Nanobody swaps against an MmcQ/YjbR family protein

The target was an MmcQ/YjbR family DNA-binding protein from Acidobacteriota.

Target sequence: MTFRGRSNQGEEHVQRVRRICMGMPECEEKLSHGEPTWFLRKRVFVMFANNHHNDGHVAVWLPAPLGVQGSLIEASPETFFRPPYVGTKGWVGIELDRVGDEELKSYIFEAWKLIKPKRLEFRSCPRPARASG

Starting nanobody: EVQLVESGGGLVQAGGSLRLSCAASGSTLGRYTLRWYRQAPGKQRELVASITSDGSTNYVDSVKGRFTISRDNAENTLYLQMNSLKPEDTAVYYCWDPGPLSSGQTYWGQGTQVTVSS

A model of the two together, with the target as the first chain:
């Protein structure tokens, strides 16, 4: 029995990222410039970037709070980088073969939280008691 | 409010062993890929070893087979067992925690000195 190669590393990473992103409330996936991109309503919180290093490495780009991009890159430049285009807005690139799934989930969740509208945070809406009858 | 404290460094003869510890408070060590770095005199800081939350490890080539990274999530502690030490392993060793990104910062320990004498 021959499997003609496994799916390429990029496809495996796409499936990882998709699984995590689609677990976020109201996440939608669309292609943007040929790459899978994940939106919360009209805002992007994760972009897939295949071929950033042209070595078979694949990454995601995602928003981060002010100052965090620089701190991550300084500490762990083999994992984190400044992505093109959105890097000037403080987004961070993450090499996917350098992070495990739990860490990746954490970064994606933080990115989702960063861009979510305030109304979405009431997912567990309490039922107010109607007073006095 | 993450605090990291490395310990276990010291002076050791070539061929010897040391075990470094990184104790964390205010951190969710079990969630993140945890990393040891080192910085030798006159050199830039370099990654030595990493361990993912599911236990997968990675090492820089110069320490493979000699160093073992491990984690104890119950004690909120990261370890680096260093065997067959060489003079070129002399450096300050650091642990690093990215922390929750919502905090707006990442966290380094103060470092622990390892000196390997020939």
């Amino acid at each position: 029995m021959t499997f003609r190669g496994r799916s390429n590393q990029g496809e495996e990473h796409v499936q990882r990222v998709r699984r995590i992103c689609m677990g976020m409330p109201e996440c939608e996936e669309k292609l943007s410039h040929g790459e899978p991109t994940w939106f919360l309503r009209k805002r992007v919180f994760v972009m897939f970037a295949n071929n950033h290093h042209n070595d078979g490495h694949v990454a995601v780009w995602l928003p981060a709070p002010l100052g965090v991009q620089g701190s991550l890159i300084e500490a762990s430049p083999e994992t984190f980088f400044r992505p093109p285009y959105v890097g000037t807005k403080g987004w961070v690139g993450i090499e996917l073969d350098r992070v495990g799934d739990e860490e990746l989930k954490s970064y994606i969740f933080e990115a989702w939280k960063l861009i979510k509208p305030k109304r979405l945070e009431f997912r567990s809406c309490p039922r107010p008691a109607r007073a006095s009858g | 409010e993450v605090q990291l404290v490395e310990s276990g460094g010291g002076l050791v003869q070539a061929g010897g062993s040391l075990r470094l510890s990184c104790a964390a408070s205010g951190s969710t060590l079990g969630r993140y890929t945890l990393r040891w770095y080192r910085q030798a005199p006159g050199k830039q800081r370099e990654l030595v070893a990493s361990i993912t939350s599911d236990g997968s490890t990675n090492y820089v080539d110069s320490v493979k087979g000699r160093f073992t990274i491990s984690r104890d999530n119950a004690e909120n502690t990261l370890y680096l067992q260093m065997n067959s030490l060489k003079p070129e392993d002399t450096a300050v060793y650091y642990c690093w925690d990215p922390g929750p990104l919502s905090s707006g910062q990442t966290y380094w320990g103060q470092g622990t000195q390892v000196t390997v004498s020939s």

Every structure and binding verdict here came from computation, not from experiment.

The first mutant, G30S+L101W, was a better predicted binder than the starting design. In the nanobody's CDR3, Leu101 had rested against the target's Tyr107 and Glu110. Tryptophan kept both, reached the target's Leu62, Ala64, Val68, Leu72 and Ala111, and made a backbone hydrogen bond to Glu110. The pose shifted, bringing binder Tyr32 onto that glutamate too. Position 30 in CDR1 had no steady contact before or after, so a large indole covering a hydrophobic patch was the likelier explanation, though the swaps were not separated. This mutant became the incumbent.

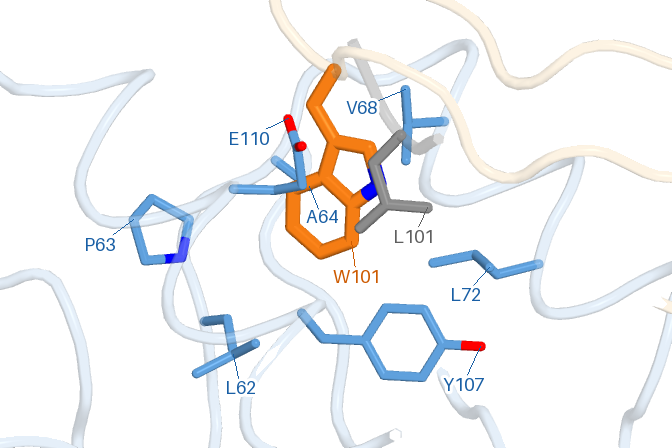
L101W among target Leu62, Val68, Leu72, Tyr107 and Glu110, with the old side chain gray, the new one orange and target residues blue. The close-ups each come from a single predicted structure, whose polar contacts are dashed; the text counts only contacts that most of the models share.

W101V was predicted to bind more weakly than the incumbent and was dropped. Valine touched the target's Pro65, Tyr107 and Glu110 but gave up the aliphatic patch and the backbone hydrogen bond. The pose moved, and binder Tyr32 came off target Glu110. Hydrophobicity alone was apparently insufficient here without the reach of a large side chain.

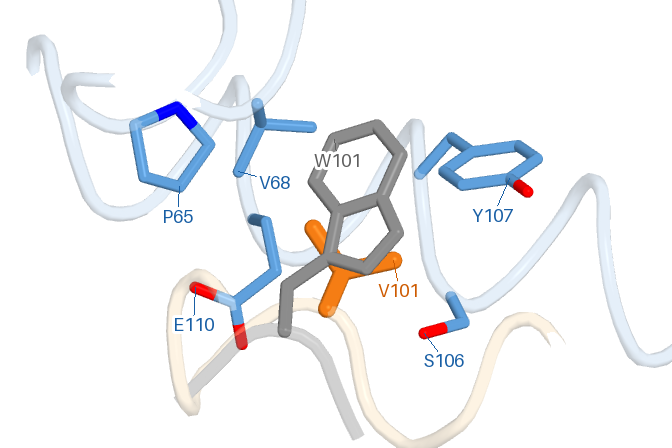
W101V near target Pro65, Tyr107 and Glu110, with the old binder overlaid on the new pose.

P98V left predicted binding about the same, so the incumbent stayed. The CDR3 proline had only grazed target Tyr107, and valine grazed that residue and Leu72, while binder Thr106 lost its hydrogen bond to target Ser71. One compact nonpolar residue seemed able to stand in for another.

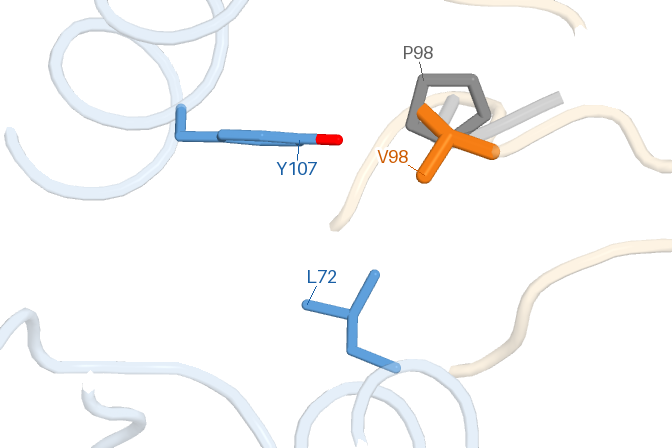
P98V beside target Leu72 and Tyr107.

R35W was a far poorer predicted binder and was discarded. Arg35 in CDR1 had formed a salt bridge with target Glu103 and hydrogen bonds to target Ser76 and Tyr107. With tryptophan, the nanobody could not be placed reliably, leaving no new contacts to read. A rigid, uncharged ring plausibly fitted badly where a flexible side chain had served several polar partners.

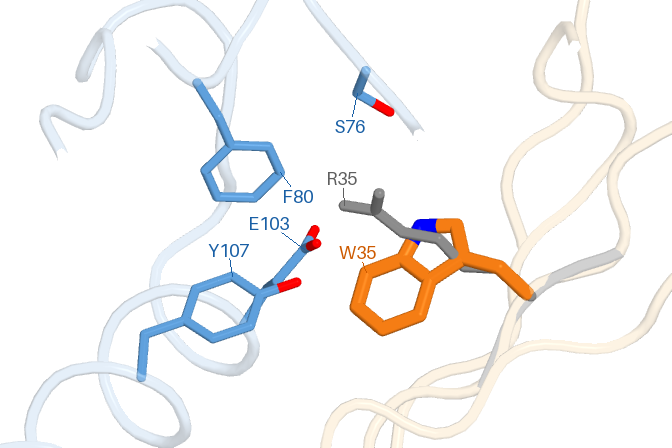
R35W overlaid on the earlier pose, near target Ser76, Phe80, Glu103 and Tyr107.

P98I+G104I was predicted to bind far worse and was not kept. In CDR3, Pro98 had lightly touched target Tyr107, and Gly104 had skimmed target Pro65, Val68 and Gly67. The mutant had no dependable pose. Branched side chains may have crowded these close approaches, or the loop may have needed glycine's flexibility, but neither swap could be blamed alone.

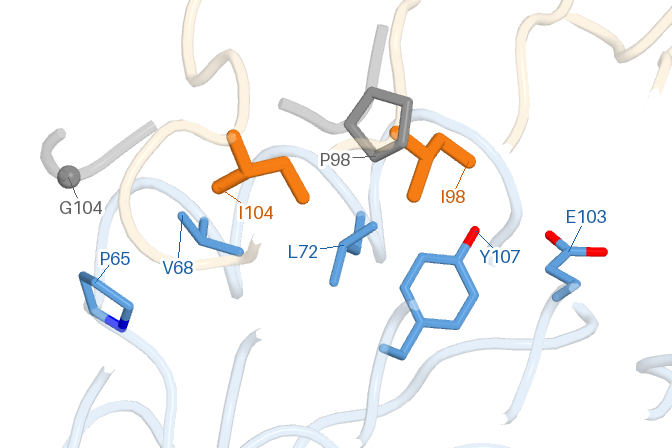
P98I+G104I overlaid on the earlier pose, near target Pro65, Val68, Leu72 and Tyr107.

With Y32M+G99H, the nanobody was predicted to bind much more weakly, and the incumbent stood. Tyr32 in CDR1 had lain against target Ser106 and Glu110 and hydrogen bonded to Glu110 and Lys113, whereas Gly99 in CDR3 had no steady contact. No trustworthy complex emerged. Methionine lacks tyrosine's ring and hydroxyl, although histidine could equally have distorted CDR3.

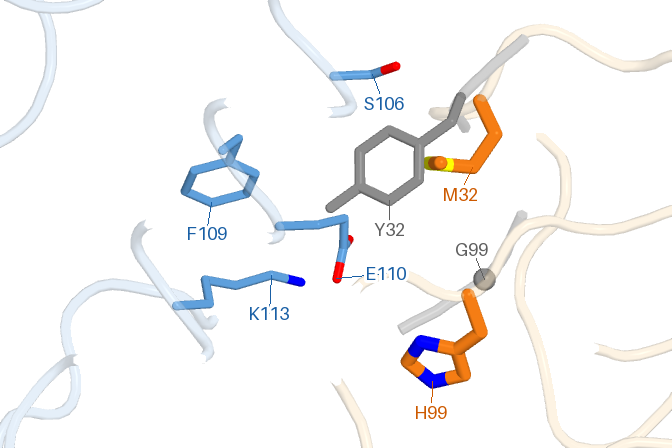
Y32M+G99H overlaid on the earlier pose, near target Ser106, Phe109, Glu110 and Lys113.

T52G+P100N was predicted to bind about as well as the incumbent and was not adopted. In CDR2, glycine lost Thr52's faint contact with target Glu102. In CDR3, Asn100 brushed target Glu110, as proline had, and also Lys113. The pose shifted: binder Tyr32 moved from target Glu110 to Tyr107, and target Glu103 exchanged its salt bridge with binder Arg35 for hydrogen bonds with binder Thr33. These gains and losses may have cancelled.

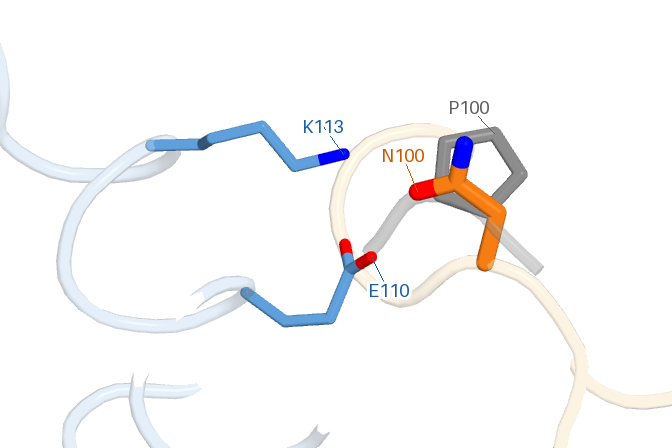
P100N beside target Glu110 and Lys113.

P98F made a much poorer predicted binder and was rejected. Where the binder's proline had just reached target Tyr107, phenylalanine left the complex without a reliable arrangement. Since valine had been tolerated and the isoleucine-containing pair had not, this single swap suggested a size limit at position 98.

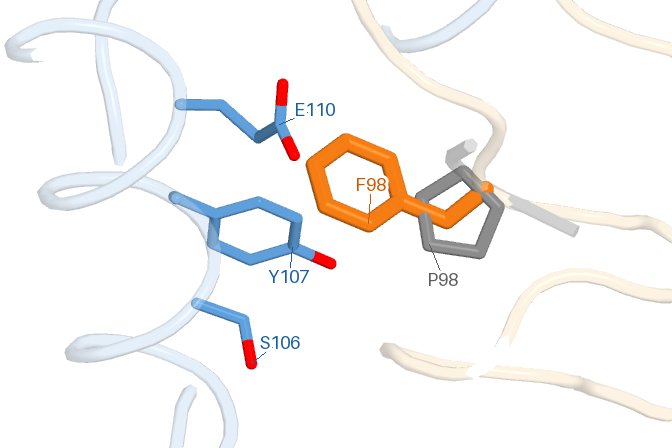
P98F beside target Ser106, Tyr107 and Glu110.

L34T+S102Y was predicted to bind more tightly and became the incumbent. The direct contacts did not explain why: position 34 in CDR1 had no steady partner either way, and Tyr102 in CDR3 lacked even serine's light touch on target Leu114. Elsewhere, binder Thr33 gained a hydrogen bond to target Glu103, and binder Asp54 moved away from the like charge of target Glu102, while some packing by binder Tyr32 and Trp101 was lost. Either swap might have acted indirectly through loop shape.

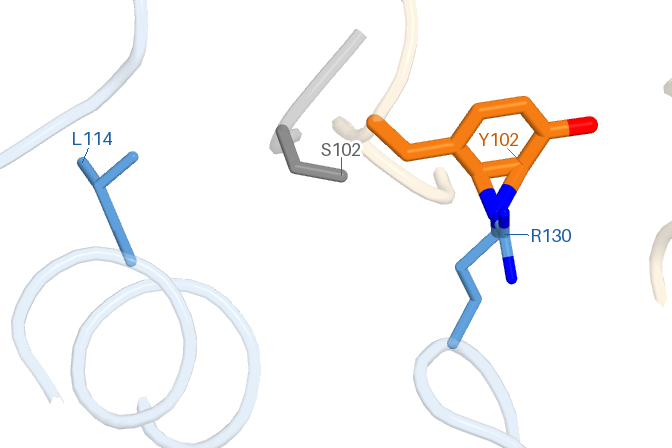
S102Y with target Leu114 and Arg130.

R31Y was a better predicted binder and was carried forward. Arg31 in CDR1 had formed a salt bridge with target Glu102, whereas tyrosine merely brushed target Arg123 and Ser124. Binder Arg35 gained a hydrogen bond to target Ser76, but binder Thr33 lost its bond to target Glu103, and binder Asp54 settled against target Glu102 despite their like charges. These mixed changes offered no clear reason for the gain, but they suggested that the Arg31 salt bridge was dispensable.

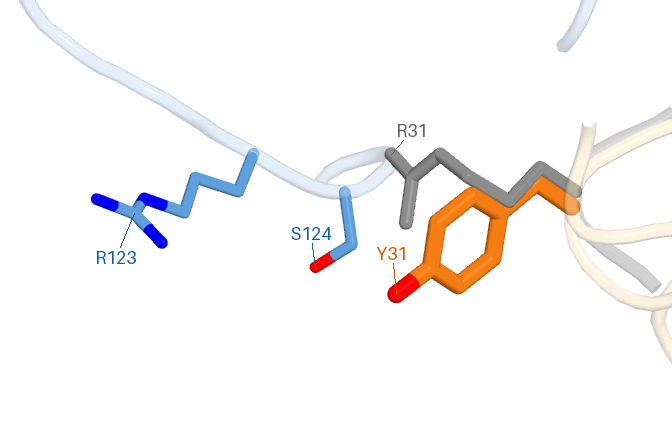
R31Y near target Arg123 and Ser124, with the old binder overlaid on the new pose.

Y31R+S53T made little difference to predicted binding, and the incumbent kept Tyr31. Instead of brushing target Arg123 and Ser124, the restored arginine made a backbone hydrogen bond to target Ser106. In CDR2, Thr53 leaned on target Glu103, where serine had only skimmed Glu102 and Arg127. Binder Tyr32 gained packing, while binder Arg35 lost its salt bridge. S53T may have offset the reversal, but it was not tried alone.

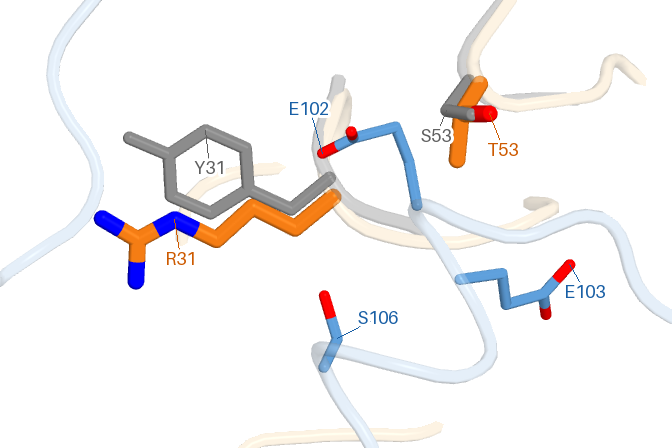
Y31R+S53T near target Glu102, Glu103 and Ser106, with the old binder overlaid on the new pose.

Y32G+P100W was predicted to bind far more weakly and was set aside. Binder Tyr32 had rested on target Glu110, which binder Pro100 had grazed, and the mutant found no convincing pose. Both pairs that removed Tyr32 had now fared badly, hinting that its ring mattered, but each had also put a bulky residue into CDR3.

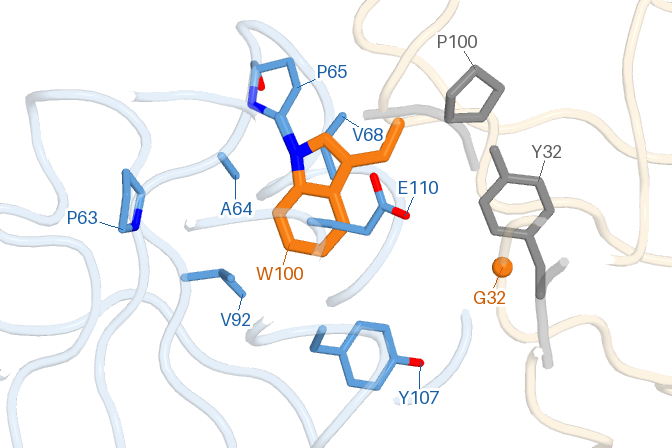
Y32G+P100W with target Pro63, Pro65, Val68, Val92, Tyr107 and Glu110.

R35H+Y102T came out roughly level in predicted binding, leaving the incumbent in place. The binder's His35 lay against target Ala75, giving up arginine's bonds to target Ser76 and Glu103, and Thr102 lost the faint contact with target Leu114 that tyrosine showed in this incumbent. In the shifted pose, binder Tyr31 and Tyr32 gained contacts around target Ser106, perhaps in compensation. Arginine was thus replaceable in this setting, so tryptophan's earlier failure probably involved bulk more than lost charge.

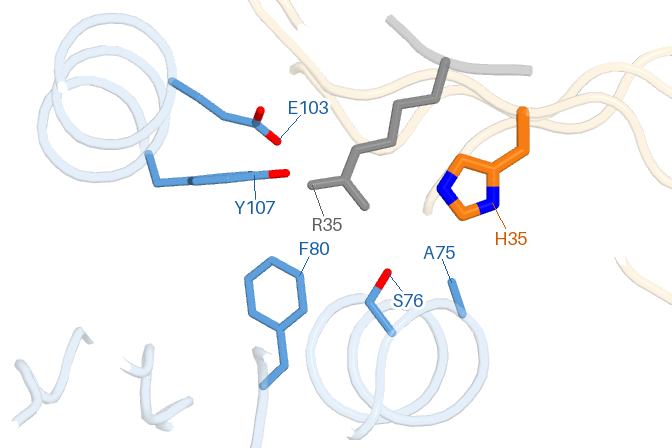
R35H beside target Ala75, Ser76, Phe80, Glu103 and Tyr107.

W96E+G104I was a far poorer predicted binder and went no further. Trp96, at the base of CDR3, had covered target Leu72 and Ala75, while binder Gly104 had skimmed the surface around target Val68. No reliable pose remained. A carboxylate would be a poor match for that nonpolar surface, but G104I had also appeared in an earlier failing pair and could have contributed.

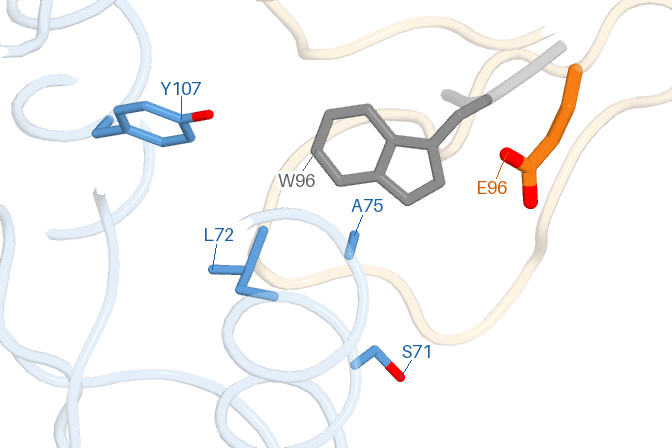
W96E beside target Ser71, Leu72, Ala75 and Tyr107.

T33S+W101Y was predicted to bind much worse, and the incumbent held. Thr33 in CDR1 had sat against target Glu103, and binder Trp101 had spanned the hydrophobic patch, by now including target Leu114. The mutant could not be positioned with confidence. Tyrosine's smaller, more polar ring probably covered the patch less well, consistent with the valine result, although losing threonine's methyl group may also have mattered.

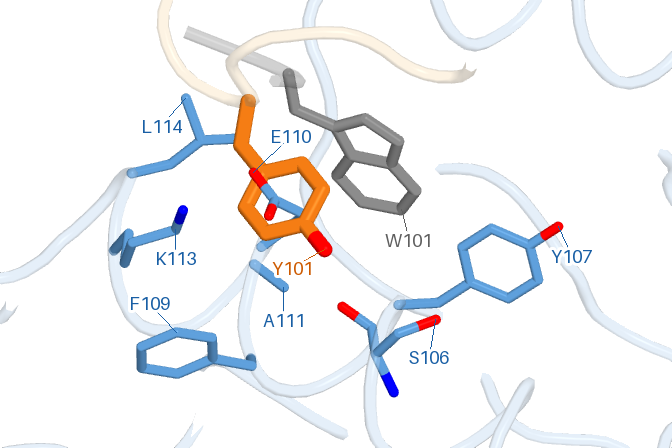
W101Y overlaid on the earlier pose, near target Tyr107, Glu110, Ala111 and Leu114.

The best design overall carried G30S+R31Y+L34T+L101W+S102Y. It was predicted to bind far better than the starting nanobody, with moderate confidence in its modelled interface.

Final nanobody: EVQLVESGGGLVQAGGSLRLSCAASGSTLSYYTTRWYRQAPGKQRELVASITSDGSTNYVDSVKGRFTISRDNAENTLYLQMNSLKPEDTAVYYCWDPGPWYSGQTYWGQGTQVTVSS

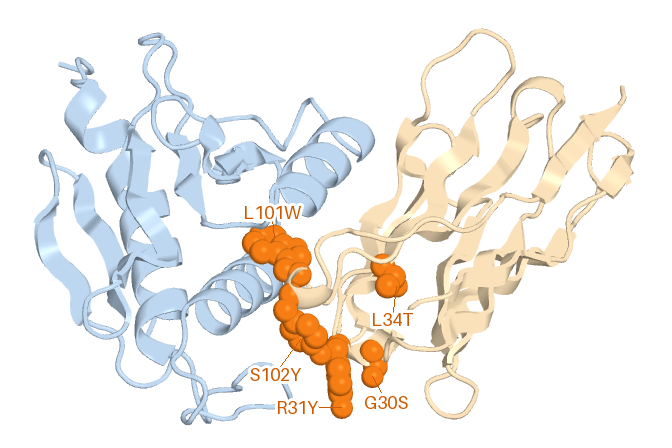
The final complex, with the target pale blue, the binder pale orange and side chains that differ from the start shown as orange spheres.

Above all, the predictions favored tryptophan at binder position 101, covering the target patch of Leu62, Ala64, Val68, Leu72, Tyr107, Ala111 and Leu114, with a backbone hydrogen bond to Glu110. Beside it, binder Trp96 covered target Leu72 and Ala75, and framework residues Tyr37 and Trp108 also met that alanine. Polar contacts ran from binder Arg35 to target Glu103 and Ser76, from binder Tyr37 to target Ala75 and Ser76, and from binder Thr106 to target Ser71. Binder Tyr32 and Thr33 rested on target Glu110 and Glu103, respectively. Among these supporting binder positions, 32, 33 and 96 were changed only in pairs, and 37, 106 and 108 were never varied.

The predictions also favored a compact proline or valine at binder position 98, arginine or possibly histidine at 35, and keeping glycine at 104. Tyr31 and the L34T+S102Y pair helped for reasons the contacts left unclear. The clearest things to avoid were shrinking Trp101 and putting a large aromatic at 35 or 98, with weaker evidence against removing the rings at 32 and 96 or adding bulk at 99, 100 and 104. In these models, extra size seemed to pay most where the target offered a broad nonpolar surface to receive it.